Changing a nanobody against a NifX-family protein

The target is a predicted Fe-Mo cluster-binding protein of the NifX family, from Campylobacterota: MRVVYPTDENMGYLSRRGAHFGKAKFYTIIILEDGKIVDVDVIENPGHSSGACANAVSNIMALNPDALVVSGIGGSPAAKFAEAGLDVYYDPESPTVEKSIEKLLKNELKNISGQGTCSAH

The starting nanobody, numbered sequentially like the target, is: QVQLVESGGGLVQPGGRLRLSCAASGFTFEIALMQWYRQSPGTERELVAAISNRNGRIDYGDSVKGRFTISRDNAKTTVYLEMNSLKPEDTATYYCSALSDFEMYWGRGTQVTVSS

Modelled complex:
Amino acid sequence: MRVVYPTDENMGYLSRRGAHFGKAKFYTIIILEDGKIVDVDVIENPGHSSGACANAVSNIMALNPDALVVSGIGGSPAAKFAEAGLDVYYDPESPTVEKSIEKLLKNELKNISGQGTCSAH
Amino acid sequence: QVQLVESGGGLVQPGGRLRLSCAASGFTFEIALMQWYRQSPGTERELVAAISNRNGRIDYGDSVKGRFTISRDNAKTTVYLEMNSLKPEDTATYYCSALSDFEMYWGRGTQVTVSS
Repeated sequence: MRVVYPTDENMGYLSRRGAHFGKAKFYTIIILEDGKIVDVDVIENPGHSSGACANAVSNIMALNPDALVVSGIGGSPAAKFAEAGLDVYYDPESPTVEKSIEKLLKNELKNISGQGTCSAH
Repeated sequence: QVQLVESGGGLVQPGGRLRLSCAASGFTFEIALMQWYRQSPGTERELVAAISNRNGRIDYGDSVKGRFTISRDNAKTTVYLEMNSLKPEDTATYYCSALSDFEMYWGRGTQVTVSS
């Protein structure tokens, strides 16, 4: 199982999570087997330096993800991930991958497939 | 009980080399993600290198790519960091780390000082 986190640094498992799924500097991939972490892979986001999120969905799907965990996501990209059959989880609180993955494995994060996260402002 | 014991640190001139070792015990070494982190005073820890046993996949921090090499010996339960072309910026405490079964384990660290 491959869980993708948008992150702002390469600190492996300890990486700080990015606020915007498409603008983060890195994607941190947690690889799970039999409910255990067996690997952590950190990849530079090719879309970060362009200043645009135009290819963010395709860049993430190219990582062969089983799940994506975001701090926030718009309705249009959320719908595209749902069409691709990707599980998308919402974690607005955890500062790091380490803290977020603990919640995911305890089923404490909502699956938001097809729904954007909305700022009331 | 988990133990990670680093060795091989010391004082070296710029352009020099060192080899760090980390002897590990108390967990299933063969399935752990083994890592080196470093920290200078007044800074946050940074990832130096990681080596997966799963497929031999290796990751390096950008500042050390091409200069440092991580390896592991499962028979000796030891991970190594070969450090070449050392720079003053590489001066730090180097920590061995293991990620096993959702827990991060840490060694005490070994000091590397790169100075004329």

However plausible they seem, all structures and binding effects here are computed predictions, not measurements.

What consequence does F102I, in CDR3, have for binding?

Result: Predicted binding becomes stronger. Phe102 lay against the target's Leu32, Gly35, Lys36, Ile37 and Leu105. Isoleucine keeps the Ile37 contact and adds a backbone hydrogen bond to the target's Tyr13, so a compact hydrophobic side chain may seat the loop better. F102I is carried forward.

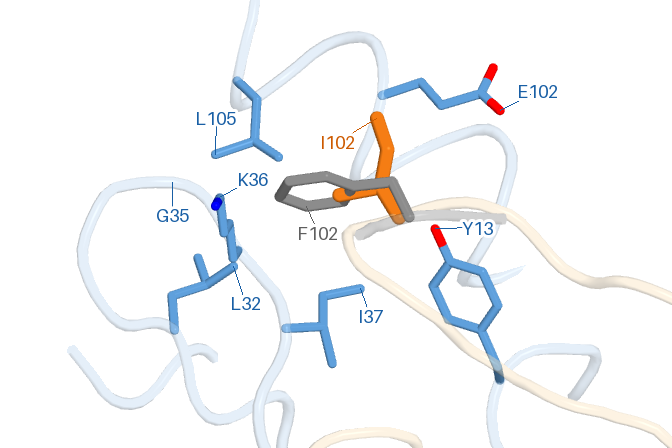
F102I near the target's Tyr13, Ile37 and Leu105, with the old side chain gray, the new one orange and target residues blue. Throughout, dashed lines are the polar contacts of just the one model drawn; the text goes by what most predictions agree on, which may be fewer bonds.

Does the CDR2 variant S52G, N53G, N55S retain less affinity than the running best?

Result: No, it is predicted to hold more. Asn55 only grazed the target's Asp39, whereas Ser55 hydrogen-bonds to it. The glycines add no contacts but may let the loop settle. No change can be credited alone, and all three stay.

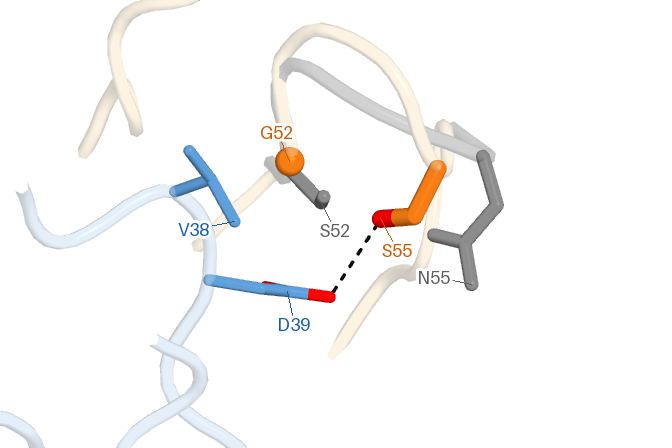
S52G and N55S beside the target's Val38 and Asp39.

Is binding better after M104N, in CDR3, or not?

Result: Not. It is predicted to be far worse. Met104 rests on the target's Tyr13 and Leu14, and with asparagine no reliable complex emerges. A short polar amide probably cannot cover this hydrophobic patch.

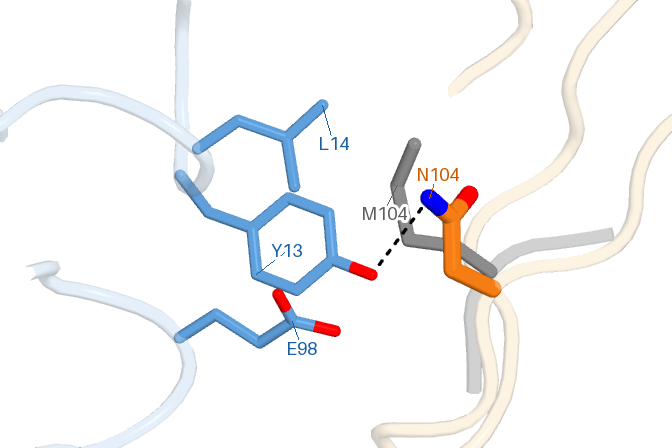
M104N with the target's Tyr13, Leu14 and Glu98.

Judge the variant with R57Y in CDR2 and L99I and D101V in CDR3: does binding drop?

Result: Yes, it drops steeply in the prediction. Arg57 formed a salt bridge with the target's Asp41, Leu99 touched its Tyr13 and Ile37, and Asp101 paired backbones with that Ile37. The variant cannot be placed with confidence. Tyrosine lacks the charge for the bridge, but any of the three could be responsible.

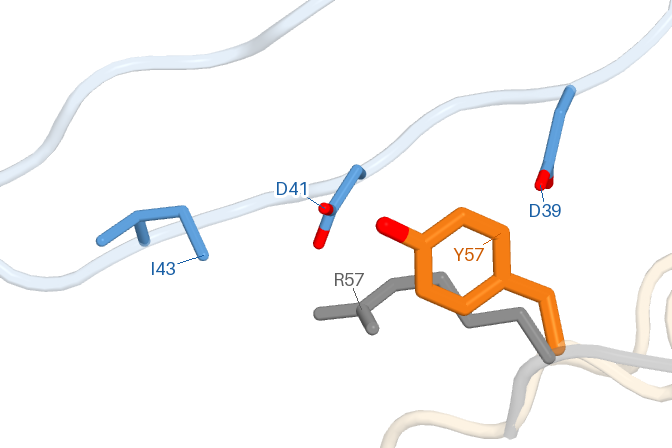
R57Y, laid onto the earlier design's pose, with the target's Asp39, Asp41 and Ile43.

What do L33S in CDR1, R57K in CDR2 and D101G in CDR3 do to binding?

Result: Predicted binding strengthens. Ser33 gives up leucine's contact with the target's Val40, Lys57 preserves the Asp41 salt bridge, and Gly101 keeps the backbone bond to Ile37. The binder's Gly53 and Arg54 gain backbone hydrogen bonds to the target's Asp39 and Val38, suggesting a closer fit along that strand. All three changes are adopted.

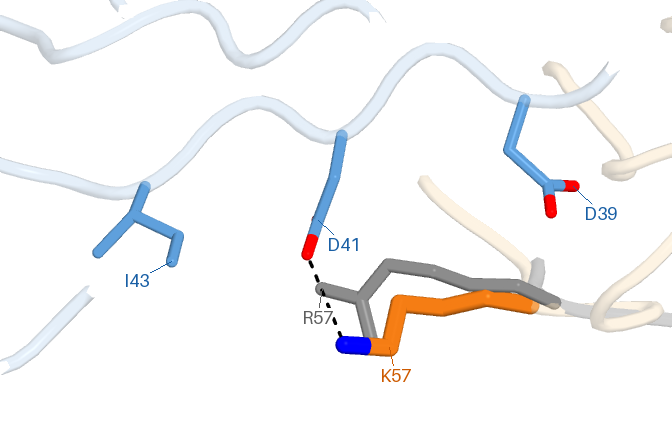
R57K with the target's Asp39, Asp41 and Ile43.

Does the CDR3 reversal G101D leave less affinity than the running best has?

Result: No, predicted affinity is about the same. Aspartate regains contact with the target's Lys36, and the backbone bond to Ile37 persists. The backbone seems to matter most here, so the previous gain probably came from the other changes. Gly101 stays.

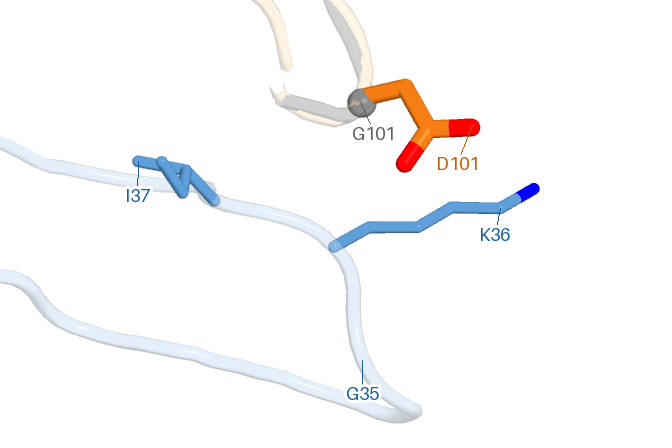
G101D with the target's Gly35, Lys36 and Ile37.

Is binding better after M104L, in CDR3?

Result: Not better; it is essentially unchanged in the prediction. Leucine covers the target's Tyr13 and Leu14 as methionine does. Set beside asparagine, this suggests that hydrophobic character is what counts. Met104 remains.

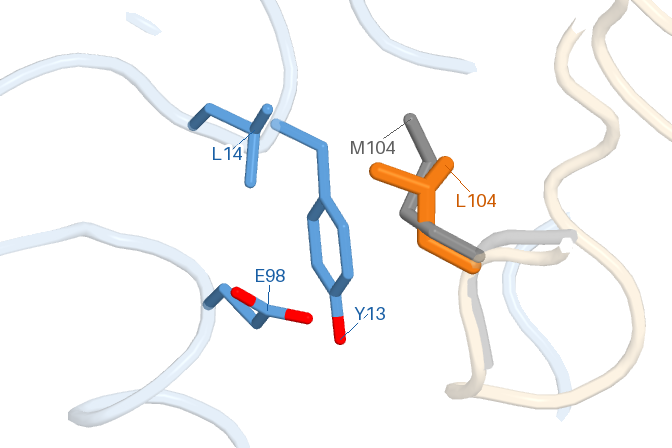
M104L with the target's Tyr13, Leu14 and Glu98.

Judge R54G in CDR2 with L99Y and I102L in CDR3: does binding drop?

Result: Yes, predicted binding falls sharply, leaving no dependable placement. Glycine removes Arg54's salt bridge to the target's Glu33, while the other changes reshape the side chains meeting its Ile37. Tyrosine may crowd that spot, but the effects cannot be separated.

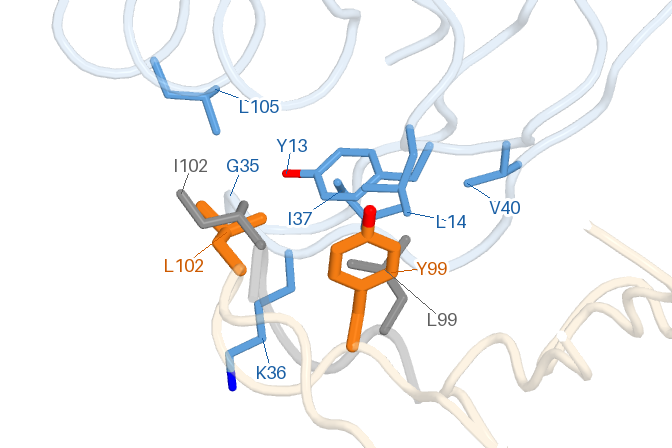
L99Y and I102L, laid onto the earlier design's pose, near the target's Tyr13, Ile37 and Leu105.

What consequence do I31V in CDR1 and I102S in CDR3 have?

Result: Predicted binding becomes much weaker. Position 31 only brushes the target either way. Ser102 keeps the backbone bond to the target's Tyr13 but loses isoleucine's packing against Ile37 and Leu105, and the binder's Arg54 loses its backbone bonds. The missing hydrophobic contact is the likelier cause, though it is not isolated.

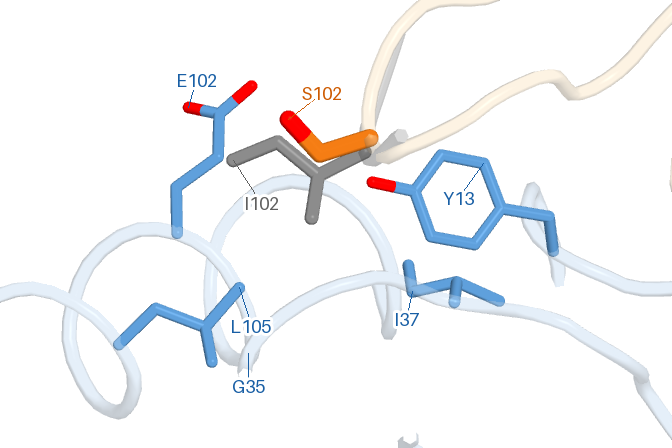
I102S near the target's Tyr13, Ile37 and Leu105.

Does the variant with S33E in CDR1, K57R in CDR2 and G101D in CDR3 retain less affinity?

Result: Yes, far less is predicted, and its position on the target is uncertain. Arg57 and Asp101 both served in earlier designs, so suspicion falls on the binder's new Glu33. Leucine there touched the target's Val40, and a glutamate might be repelled by the flanking Asp39 and Asp41.

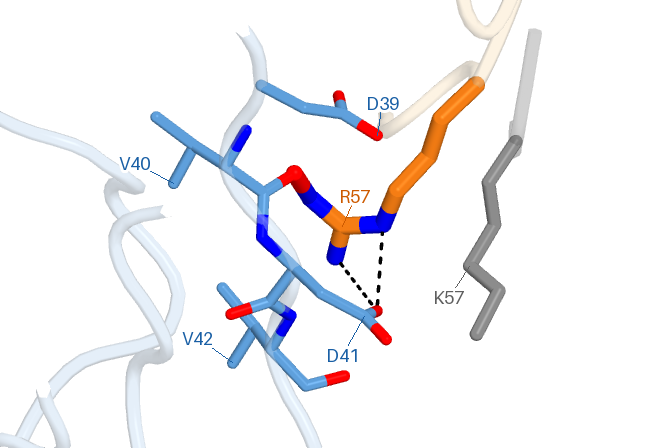
K57R beside the target's strand from Asp39 to Val42.

Is binding better after G56L in CDR2 with G101D and M104S in CDR3, or not?

Result: Not. The prediction is much worse, with no trustworthy complex. G101D was neutral alone. Ser104 probably leaves the target's Tyr13 and Leu14 uncovered, and leucine may strain the loop where Gly56 skimmed the target's Asp39.

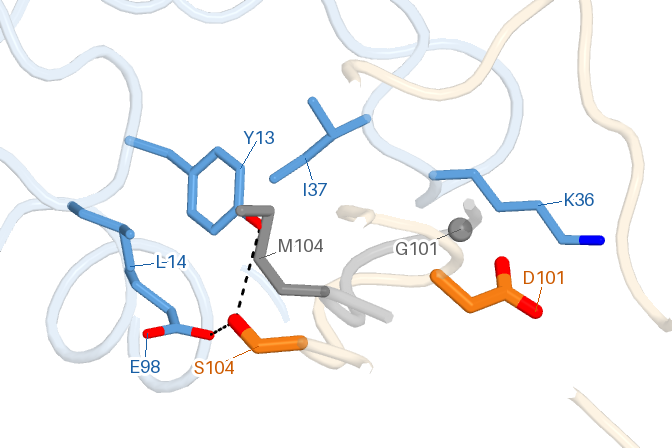
M104S and G101D with the target's Tyr13, Leu14, Lys36 and Ile37.

Judge the CDR3 pair I102L and M104H: does binding drop?

Result: Yes, the predicted drop is large, and no arrangement is convincing. Histidine brings a polar ring to the target's Tyr13 and Leu14, while leucine moves the branch point of the side chain against its Ile37 and Leu105. Either could spoil the fit.

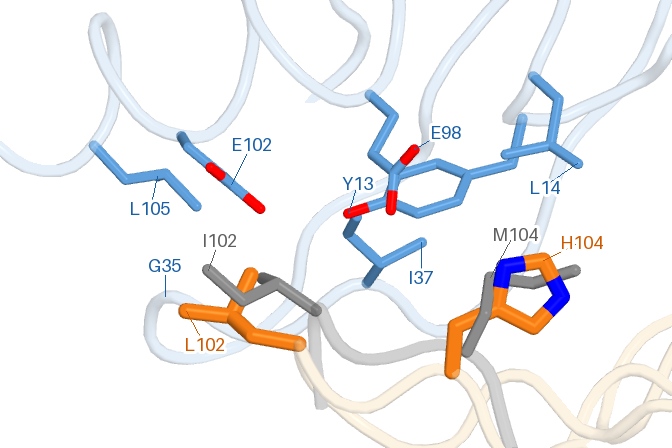
I102L and M104H near the target's Tyr13, Leu14, Ile37 and Leu105.

What follows from G53A, G56V and D59Q, all in CDR2?

Result: Predicted binding weakens greatly. Ala53 gains contact with the target's Val38, Val56 leaves Asp39, and Gln59 trades a hydrogen bond with Asn10 for one with the Val42 backbone. Meanwhile the binder's Arg54 loses its hold on Val38 and Asp39. New contacts need not help, and the loop may need its glycines.

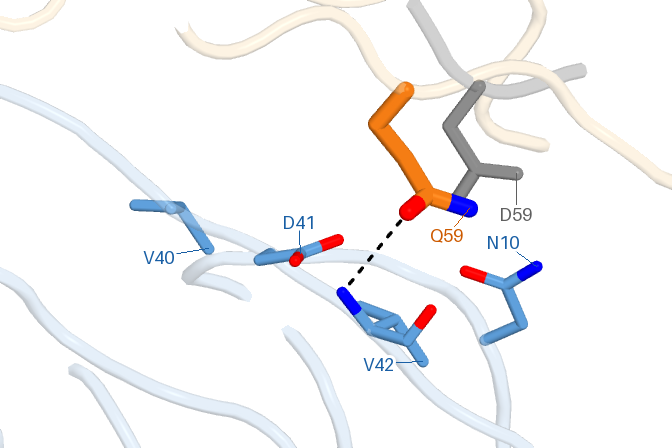
D59Q with the target's Asn10, Val40, Asp41 and Val42.

Does the variant with F29G in CDR1 and I58L in CDR2 retain less affinity than the running best?

Result: No, it is expected to hold more. Neither position steadily touches the target, before or after. However, the binder's Glu30 now meets the target's Val38, and Ala32 meets Ile37 and Val38, although Arg54 loses its backbone bonds. The benefit seems indirect, perhaps through a shift of CDR1. Both changes are kept.

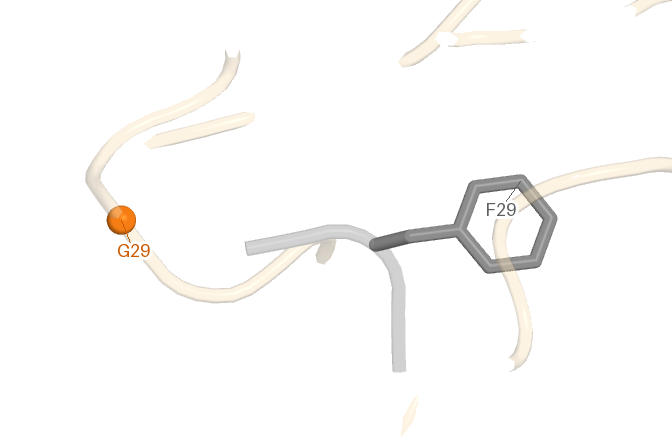
F29G, with the old binder laid onto the new pose and no target residue close enough to draw.

Is binding better after R54H in CDR2 and G101D in CDR3?

Result: No, it is predicted to be worse. His54 makes backbone bonds to the target's Val38 and Asp39 but forfeits the Glu33 salt bridge, and the binder's Glu30 leaves Val38. Asp101 touches the target's Lys36 again. Since G101D was neutral earlier, the lost positive charge is the likelier explanation.

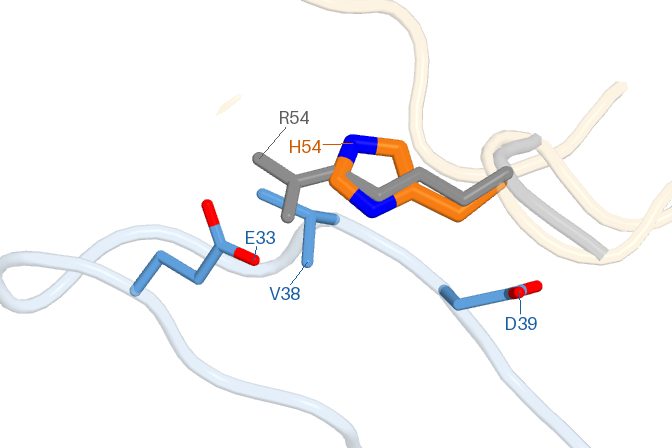
R54H with the target's Glu33, Val38 and Asp39.

Judge A32Q in CDR1 with R54N and K57I in CDR2: does binding drop?

Result: Yes, predicted binding drops a long way, with no credible docking. The charges that paired with the target's Glu33 and Asp41 are both gone, and glutamine may be too large where Ala32 met its Ile37 and Val38. Their separate shares are unknown.

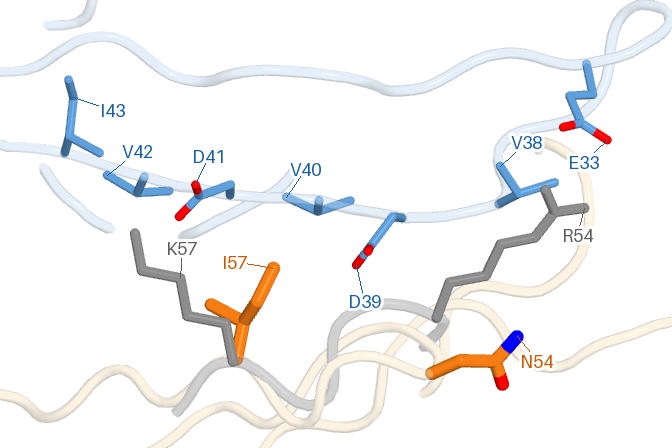
K57I and R54N, laid onto the earlier design's pose, near the target's Glu33, Val38, Asp39 and Asp41.

What consequence does G52L, in CDR2, have for binding?

Result: Predicted binding becomes weaker. Leucine presses against the target's Val40, which glycine only grazed, but the neighbouring Gly53 loses its backbone bond to the target's Asp39. The bulk probably nudges the loop off the strand, and Gly52 stays.

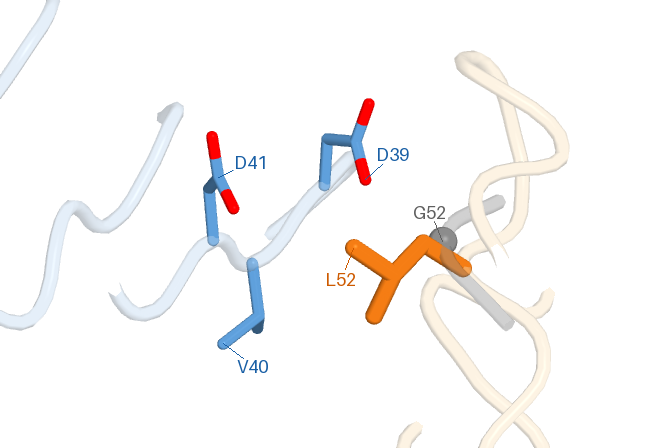
G52L with the target's Asp39, Val40 and Asp41.

The best candidate overall carries F29G, L33S, S52G, N53G, N55S, R57K, I58L, D101G and F102I, and is predicted to bind far better than the start: QVQLVESGGGLVQPGGRLRLSCAASGFTGEIASMQWYRQSPGTERELVAAIGGRSGKLDYGDSVKGRFTISRDNAKTTVYLEMNSLKPEDTATYYCSALSGIEMYWGRGTQVTVSS

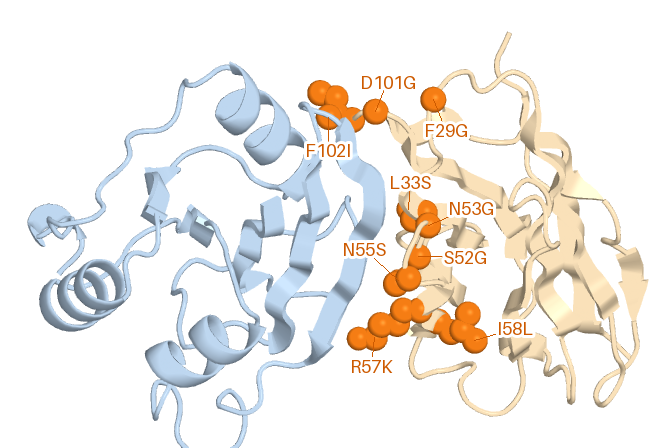
The final complex, with the target pale blue, the binder pale orange and side chains that differ from the start as orange spheres.

What, then, does this target want? The predictions favor hydrophobic cover for its Met11, Tyr13, Leu14 and Ile37. The binder's framework Tyr37, Leu47 and Trp106 supply part of it, and CDR3 adds Leu99, isoleucine at 102, and methionine or leucine at 104. Position 101 bonds through its backbone and accepts glycine or aspartate.

Along the target's acidic strands, the predictions favor arginine at binder position 54 for Glu33, lysine or arginine at 57 for Asp41, and serine at 55 for Asp39. Small residues at 32, 33, 52, 53 and 56 appear to let the loops lie close. They argue against polar side chains at 104 and bulk at 52 and, less directly, against serine at 102, glutamate at 33 and removing CDR2's positive charges.